The surface this antibody Fv covers is made of two helical stretches, rich in hydrophobic side chains, and the loop between them, with acidic residues clustered where the loop enters the second helix. It belongs to a metal-sensing transcriptional repressor from Comamonadaceae. All structures and binding outcomes here are predictions, with no experimental measurements behind them.

Target sequence: MSMVKDEAGKKALCDRLARVEGQLRGLQKLIQAEAESEKVAQQMTAARKALDKAFFALVATLIAEGQVDSDEVAALLLRFA

Starting design: VH: EVQLQQSGPVLVKPGASVKISCKASGYTFTRASMHWVRQSNGKSLEWIGRIDPKNDETSYKHNFKDKASLTVDKSSSTAYMELHSLTSEDSAVYYCARSFLNYWGQGTTLTVSS VL: QAVVTQESALTTSPGETVTLTCRSSTGAITKRHLVNWVQEKPDHLFTGLIAGTRIILPGVPARFSGSLIGDKAALTITGAQTEDEAIYFCALEEDKRLVFGGGTKLTVL

Numbering runs sequentially along each chain. Binder residues are marked VH or VL, and unmarked residues belong to the target.

Round 1 combines VH R50P with VL L34W and I55T. VH Arg50 forms a salt bridge with Asp71, VL Leu34 lies against Ala74, Leu77 and Leu78, and VL Ile55 covers Phe56, Val59, Ala60 and Leu77. Set against the starting design, the variant is a far weaker predicted binder. No reliable bound structure emerges, though losing a salt bridge and putting a hydroxyl on a hydrophobic patch are both plausible costs.

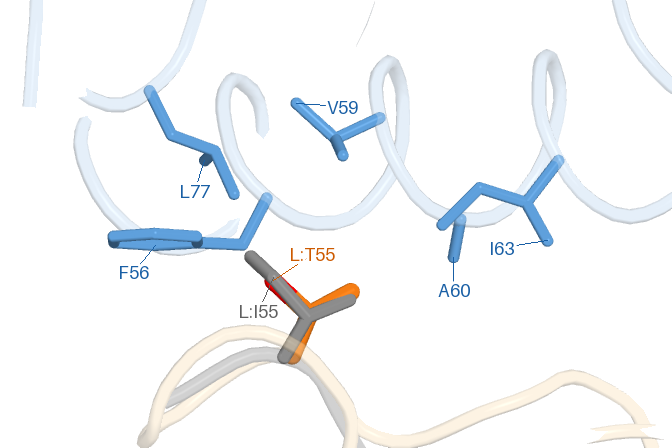
VL I55T near Phe56, Val59, Ala60 and Leu77, with the old side chain gray, the new one orange and target residues blue. Here and below, any dashes link polar atoms that lie close in one sampled model; the discussion ignores those that don't recur across predictions.

Round 2 makes VL L34F, I56S and P58I. VL Leu34 contacts the second helix, VL Ile56 grazes Ala60, and VL Pro58 rests on Ala60 and Ala64. Under these mutations, predicted affinity goes up, giving a new best design so far. VL Phe34 meets Ser70, Val73 and Ala74, while the other two positions keep their partners. VH Ser33 gains hydrogen bonds to Asp69, and VH Thr28 loses its bond to Gln67. Larger hydrophobic side chains may reseat the Fv, but no single mutation can take the credit.

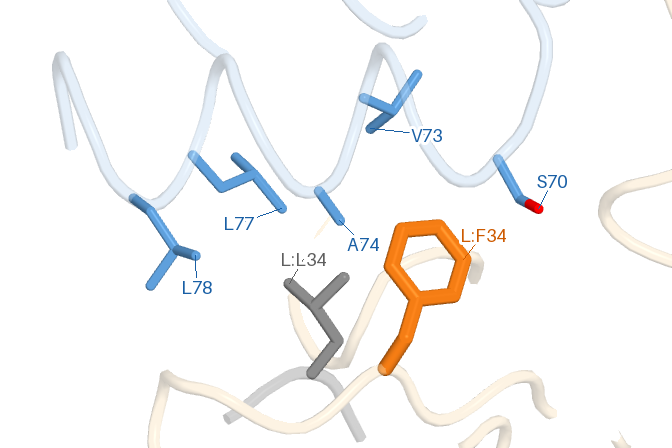
VL L34F beside Ser70, Val73, Ala74, Leu77 and Leu78.

Round 3 tries VH S99D and F100L with VL R54Y. VH Ser99 hydrogen-bonds to Asp69, VH Phe100 spans Ile63, Val68, Asp69, Ser70 and Val73, and VL Arg54 leans on Phe56. Predicted affinity afterward is sharply reduced. The complex cannot be modelled with confidence, but a new carboxylate beside Asp69 would probably be repelled.

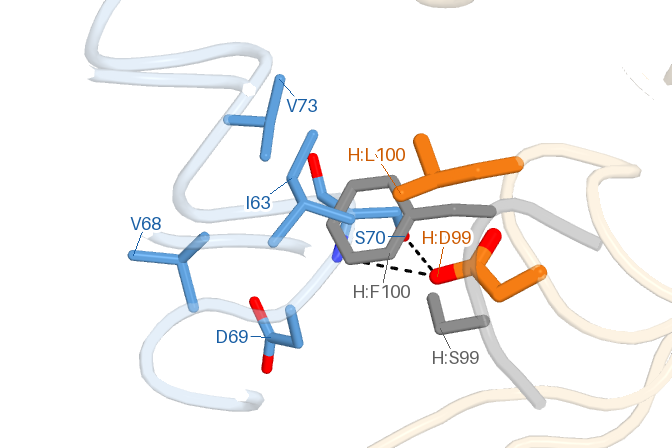
VH F100L and S99D with Ile63, Val68, Asp69, Ser70 and Val73.

Round 4 introduces VL G52L, R54Y and I55T. VL Gly52 just reaches Leu77, VL Arg54 contacts Phe56, and VL Ile55 sits among Val59, Ala60, Ile63 and Leu77. Against the best design so far, this is a far weaker predicted binder, and its placement is uncertain. VL R54Y and I55T have each now appeared in two large losses, making both suspect, although neither is tested alone.

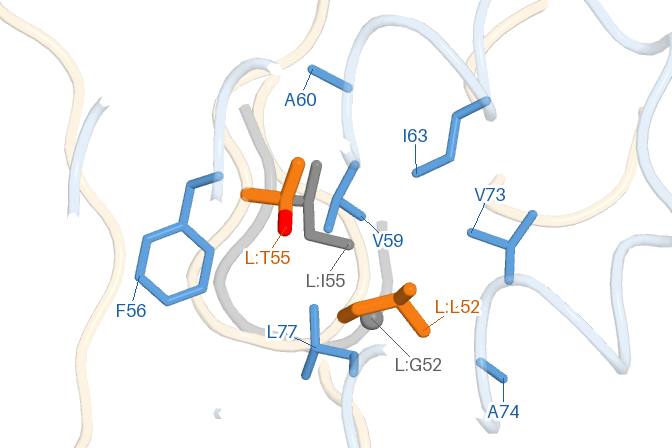
VL I55T and G52L with Val59, Ala60, Ile63 and Leu77.

Round 5 joins VH T28Q and S99Y to the reversion VL F34L. VH Thr28 has no stable partner, VH Ser99 bonds to Asp69, and VL Phe34 touches Ser70, Val73 and Ala74. Computed affinity holds steady, and the mutations are not kept. VH Gln28 bonds to Gln67, VH Tyr99 lies on Ser70 and Ala74, and VL Leu34 regains its original contacts. These gains may offset the bonds to Asp69 lost from VH positions 33 and 99.

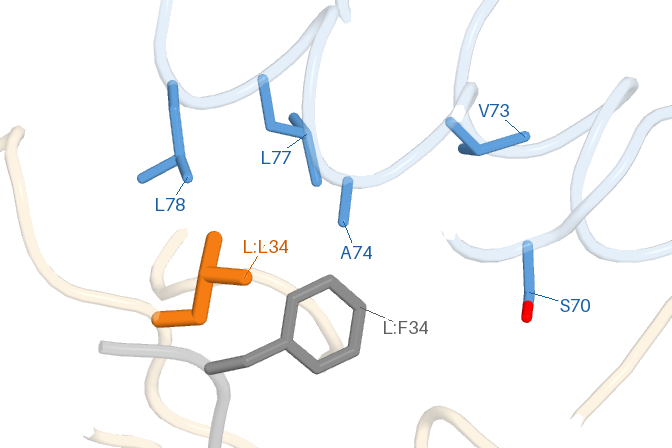
VL F34L beside Ser70, Val73, Ala74, Leu77 and Leu78.

Round 6 tests VH A32L alone, replacing an alanine that only brushes Val68 and Asp69. Predicted affinity is improved, and the leucine is carried forward. It packs against Asp69, suggesting that the longer side chain fills space beside the target's loop, enough to outweigh a lost hydrogen bond from VH Arg98 to the Ile63 backbone.

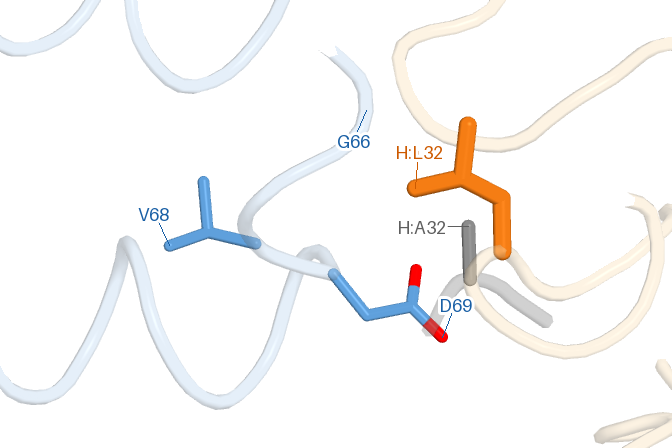
VH A32L next to Gly66, Val68 and Asp69.

Round 7 makes VH S33H with VL F34W and I55V. VH Ser33 bonds to Asp69 through both backbone and side chain, VL Phe34 now covers Ala74, Leu77 and Leu78, and VL Ile55 occupies its hydrophobic patch. The variant is a weaker predicted binder than the best design so far. VH His33 keeps the backbone bond but trades the side-chain bond for packing, VL Trp34 shifts toward Ser70 and Val73, and VL Val55 exchanges Ile63 for Phe56. The missing hydroxyl and altered packing could each contribute.

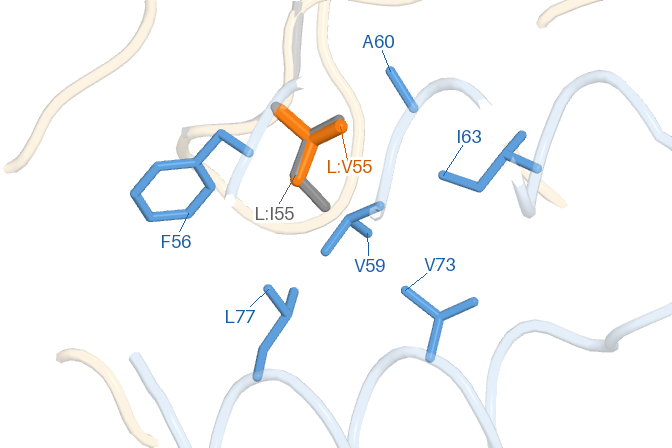
VL I55V among Phe56, Val59, Ala60, Ile63 and Leu77.

Round 8 tests VH F100V, at the ring that reaches from Ile63 across the loop to Val73. Under this mutation, modelled affinity holds steady, so the phenylalanine stays. Valine retains only Ile63 and Ser70, but VH Leu32 adds Gly66 and Val68, and VH Ser99 bonds to the Ser70 backbone. The neighbors appear to compensate for the ring.

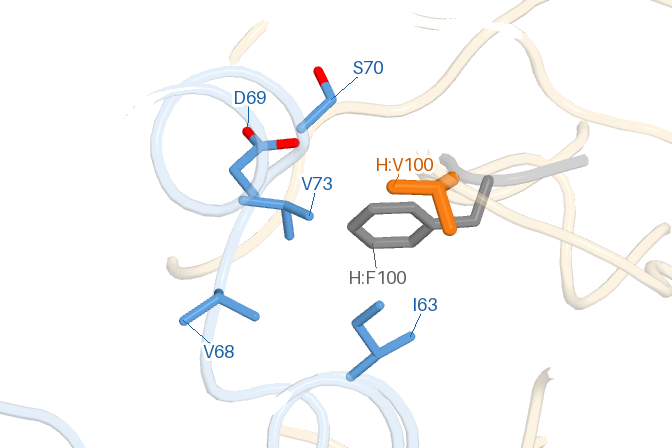
VH F100V with Ile63, Val68, Asp69, Ser70 and Val73.

Round 9 makes VH L101T, at a leucine with no lasting hold on the target. Predicted affinity is unchanged, and the mutation is set aside. Threonine finds no partner either, which probably explains the indifference despite small contact shifts elsewhere.

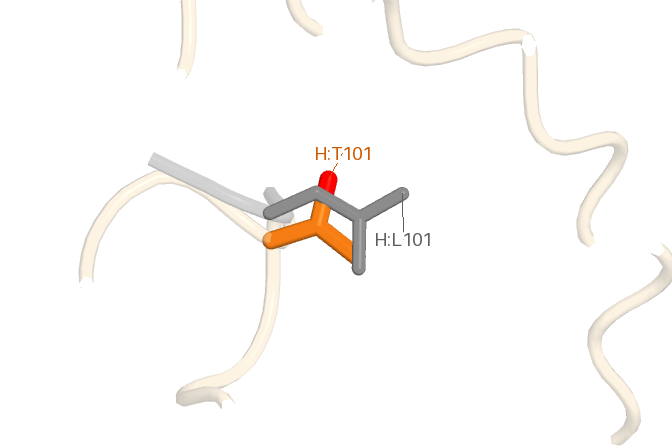
VH L101T, with no target residue near enough to draw.

Round 10 combines VH L32M with VL R54K and S56G. VH Leu32 rests on Asp69, VL Arg54 contacts Phe56, and VL Ser56 skims Ala60. This variant is expected to bind more weakly than the best design so far. The VL contacts persist, but VH Met32 moves to Gly66 and Ser70, and VH Ser33 loses its bonds to Asp69. New bonds from VH Thr28 to Gly66 and Gln67 apparently do not make up the loss.

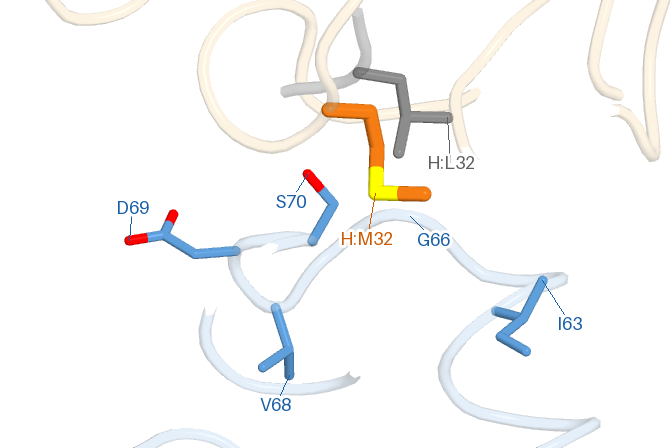
VH L32M near Gly66, Val68, Asp69 and Ser70.

Round 11 brings together VH S33T, VH F100V and VL E93D. VH Ser33 holds Asp69, VH Phe100 spans the loop, and VL Glu93 grazes Ser70. Predicted affinity goes up, and all three are kept. VH Thr33 preserves the Asp69 bonds, VH Val100 touches Ser70, VL Asp93 stays marginal, and VH Ser99 adds a bond to the Ser70 backbone. Since the valine alone is neutral, the gain presumably involves the other mutations, perhaps through threonine presenting its hydroxyl more rigidly.

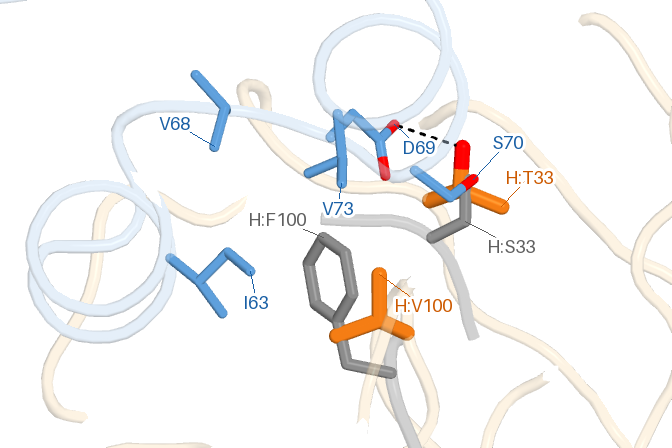
VH F100V and S33T with Ile63, Val68, Asp69 and Ser70.

Round 12 tries VH L32W, R98K and S99G. VH Leu32 contacts Gly66 and Asp69, VH Arg98 again bonds to the Ile63 backbone, and VH Ser99 bonds to Asp69 and Ser70. Computed affinity is greatly reduced. VH Trp32 spreads from Ile63 to Val73, while VH Lys98 and Gly99 lose the hydrogen bonds and VH Thr33 lets go of Asp69. Broader packing seems a poor substitute for this polar network.

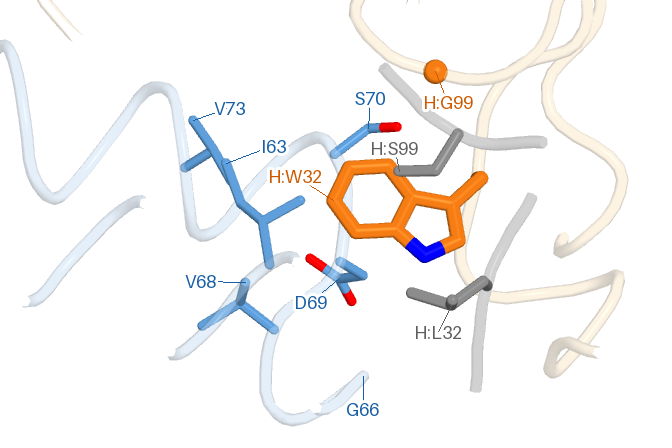
VH L32W and S99G with Ile63, Gly66, Asp69, Ser70 and Val73.

Round 13 makes VH L32N, T33R and S99Y, all at residues touching Asp69. Against the best design so far, the variant is a far weaker predicted binder. VH Asn32 bonds to the Gly66 backbone, VH Arg33 forms a salt bridge with Asp71, and VH Tyr99 rests on Ser70. None now engages Asp69, a likely cost that the new salt bridge does not repay.

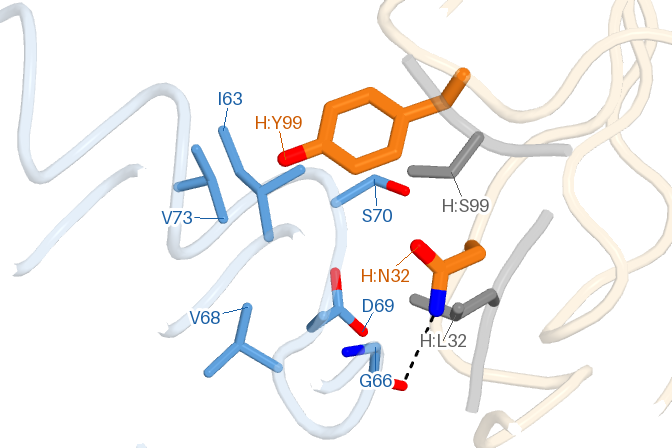
VH S99Y and L32N near Gly66, Asp69 and Ser70.

Round 14 joins VH S99I to VL F34Y and D93E. VH Ser99 bonds to Asp69 and Ser70, VL Phe34 covers Ala74, Leu77 and Leu78, and VL Asp93 brushes Ser70. Under these mutations, predicted affinity drops steeply. There is no dependable model of the contacts, but removing a hydroxyl from a polar site and adding one at a hydrophobic site could both hurt.

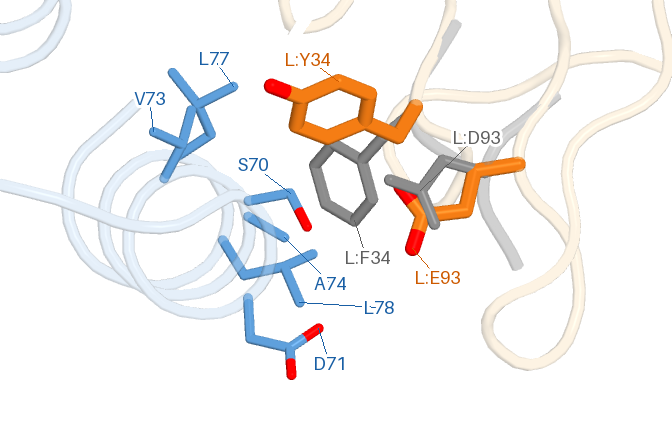
VL F34Y and D93E with Ser70, Ala74, Leu77 and Leu78.

Round 15 combines VH L101T and N102D with VL K31T. VH Leu101 lacks a regular partner, VH Asn102 just reaches Ile63, and VL Lys31 skims Leu78. Predicted affinity is improved, and the mutations are kept. The new residues remain just as peripheral, so their own contacts do not explain the gain. It may be indirect: VH Val100 now touches Ile63, and VL Lys96 adds a salt bridge to Asp69 and packing against Asp71.

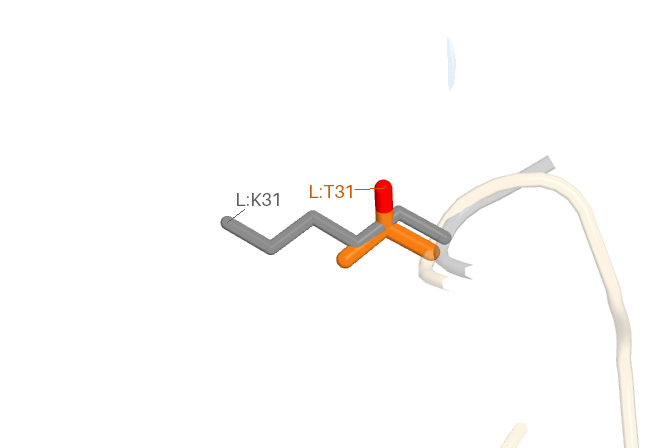
VL K31T, with no target residue close enough to show.

The round 15 design is the best overall and is predicted to bind far more strongly than the start. It carries VH A32L, S33T, F100V, L101T and N102D, with VL K31T, L34F, I56S, P58I and E93D.

Final design: VH: EVQLQQSGPVLVKPGASVKISCKASGYTFTRLTMHWVRQSNGKSLEWIGRIDPKNDETSYKHNFKDKASLTVDKSSSTAYMELHSLTSEDSAVYYCARSVTDYWGQGTTLTVSS VL: QAVVTQESALTTSPGETVTLTCRSSTGAITTRHFVNWVQEKPDHLFTGLIAGTRISLIGVPARFSGSLIGDKAALTITGAQTEDEAIYFCALDEDKRLVFGGGTKLTVL

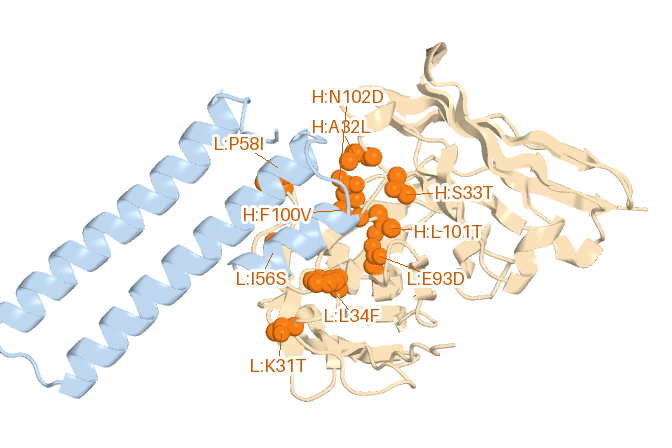
The final complex, with the target pale blue, the binder pale orange and side chains that differ from the start as orange spheres.

On the helices, the predictions favor hydrophobic cover: phenylalanine at VL 34 over Ala74, Leu77 and Leu78, isoleucine at VL 55 and 58 around Ala60, and VL Leu57 on Ile63, with VL Arg54 against Phe56. Around the loop, they favor small hydroxyl side chains at VH 33 and 99 that bond to Asp69, leucine at VH 32 packing alongside, and a positive charge at VL 96 for Asp69 and Asp71. VH Arg31 and Arg98 hold the target's backbone, and valine suffices at VH 100.

The predictions disfavor giving up the Asp69 hydrogen bonds without compensation. Other things to avoid, on evidence from combined mutations only, are an acid at VH 99, tryptophan at VH 32, tryptophan or tyrosine at VL 34, tyrosine at VL 54, and a smaller or more polar residue at VL 55.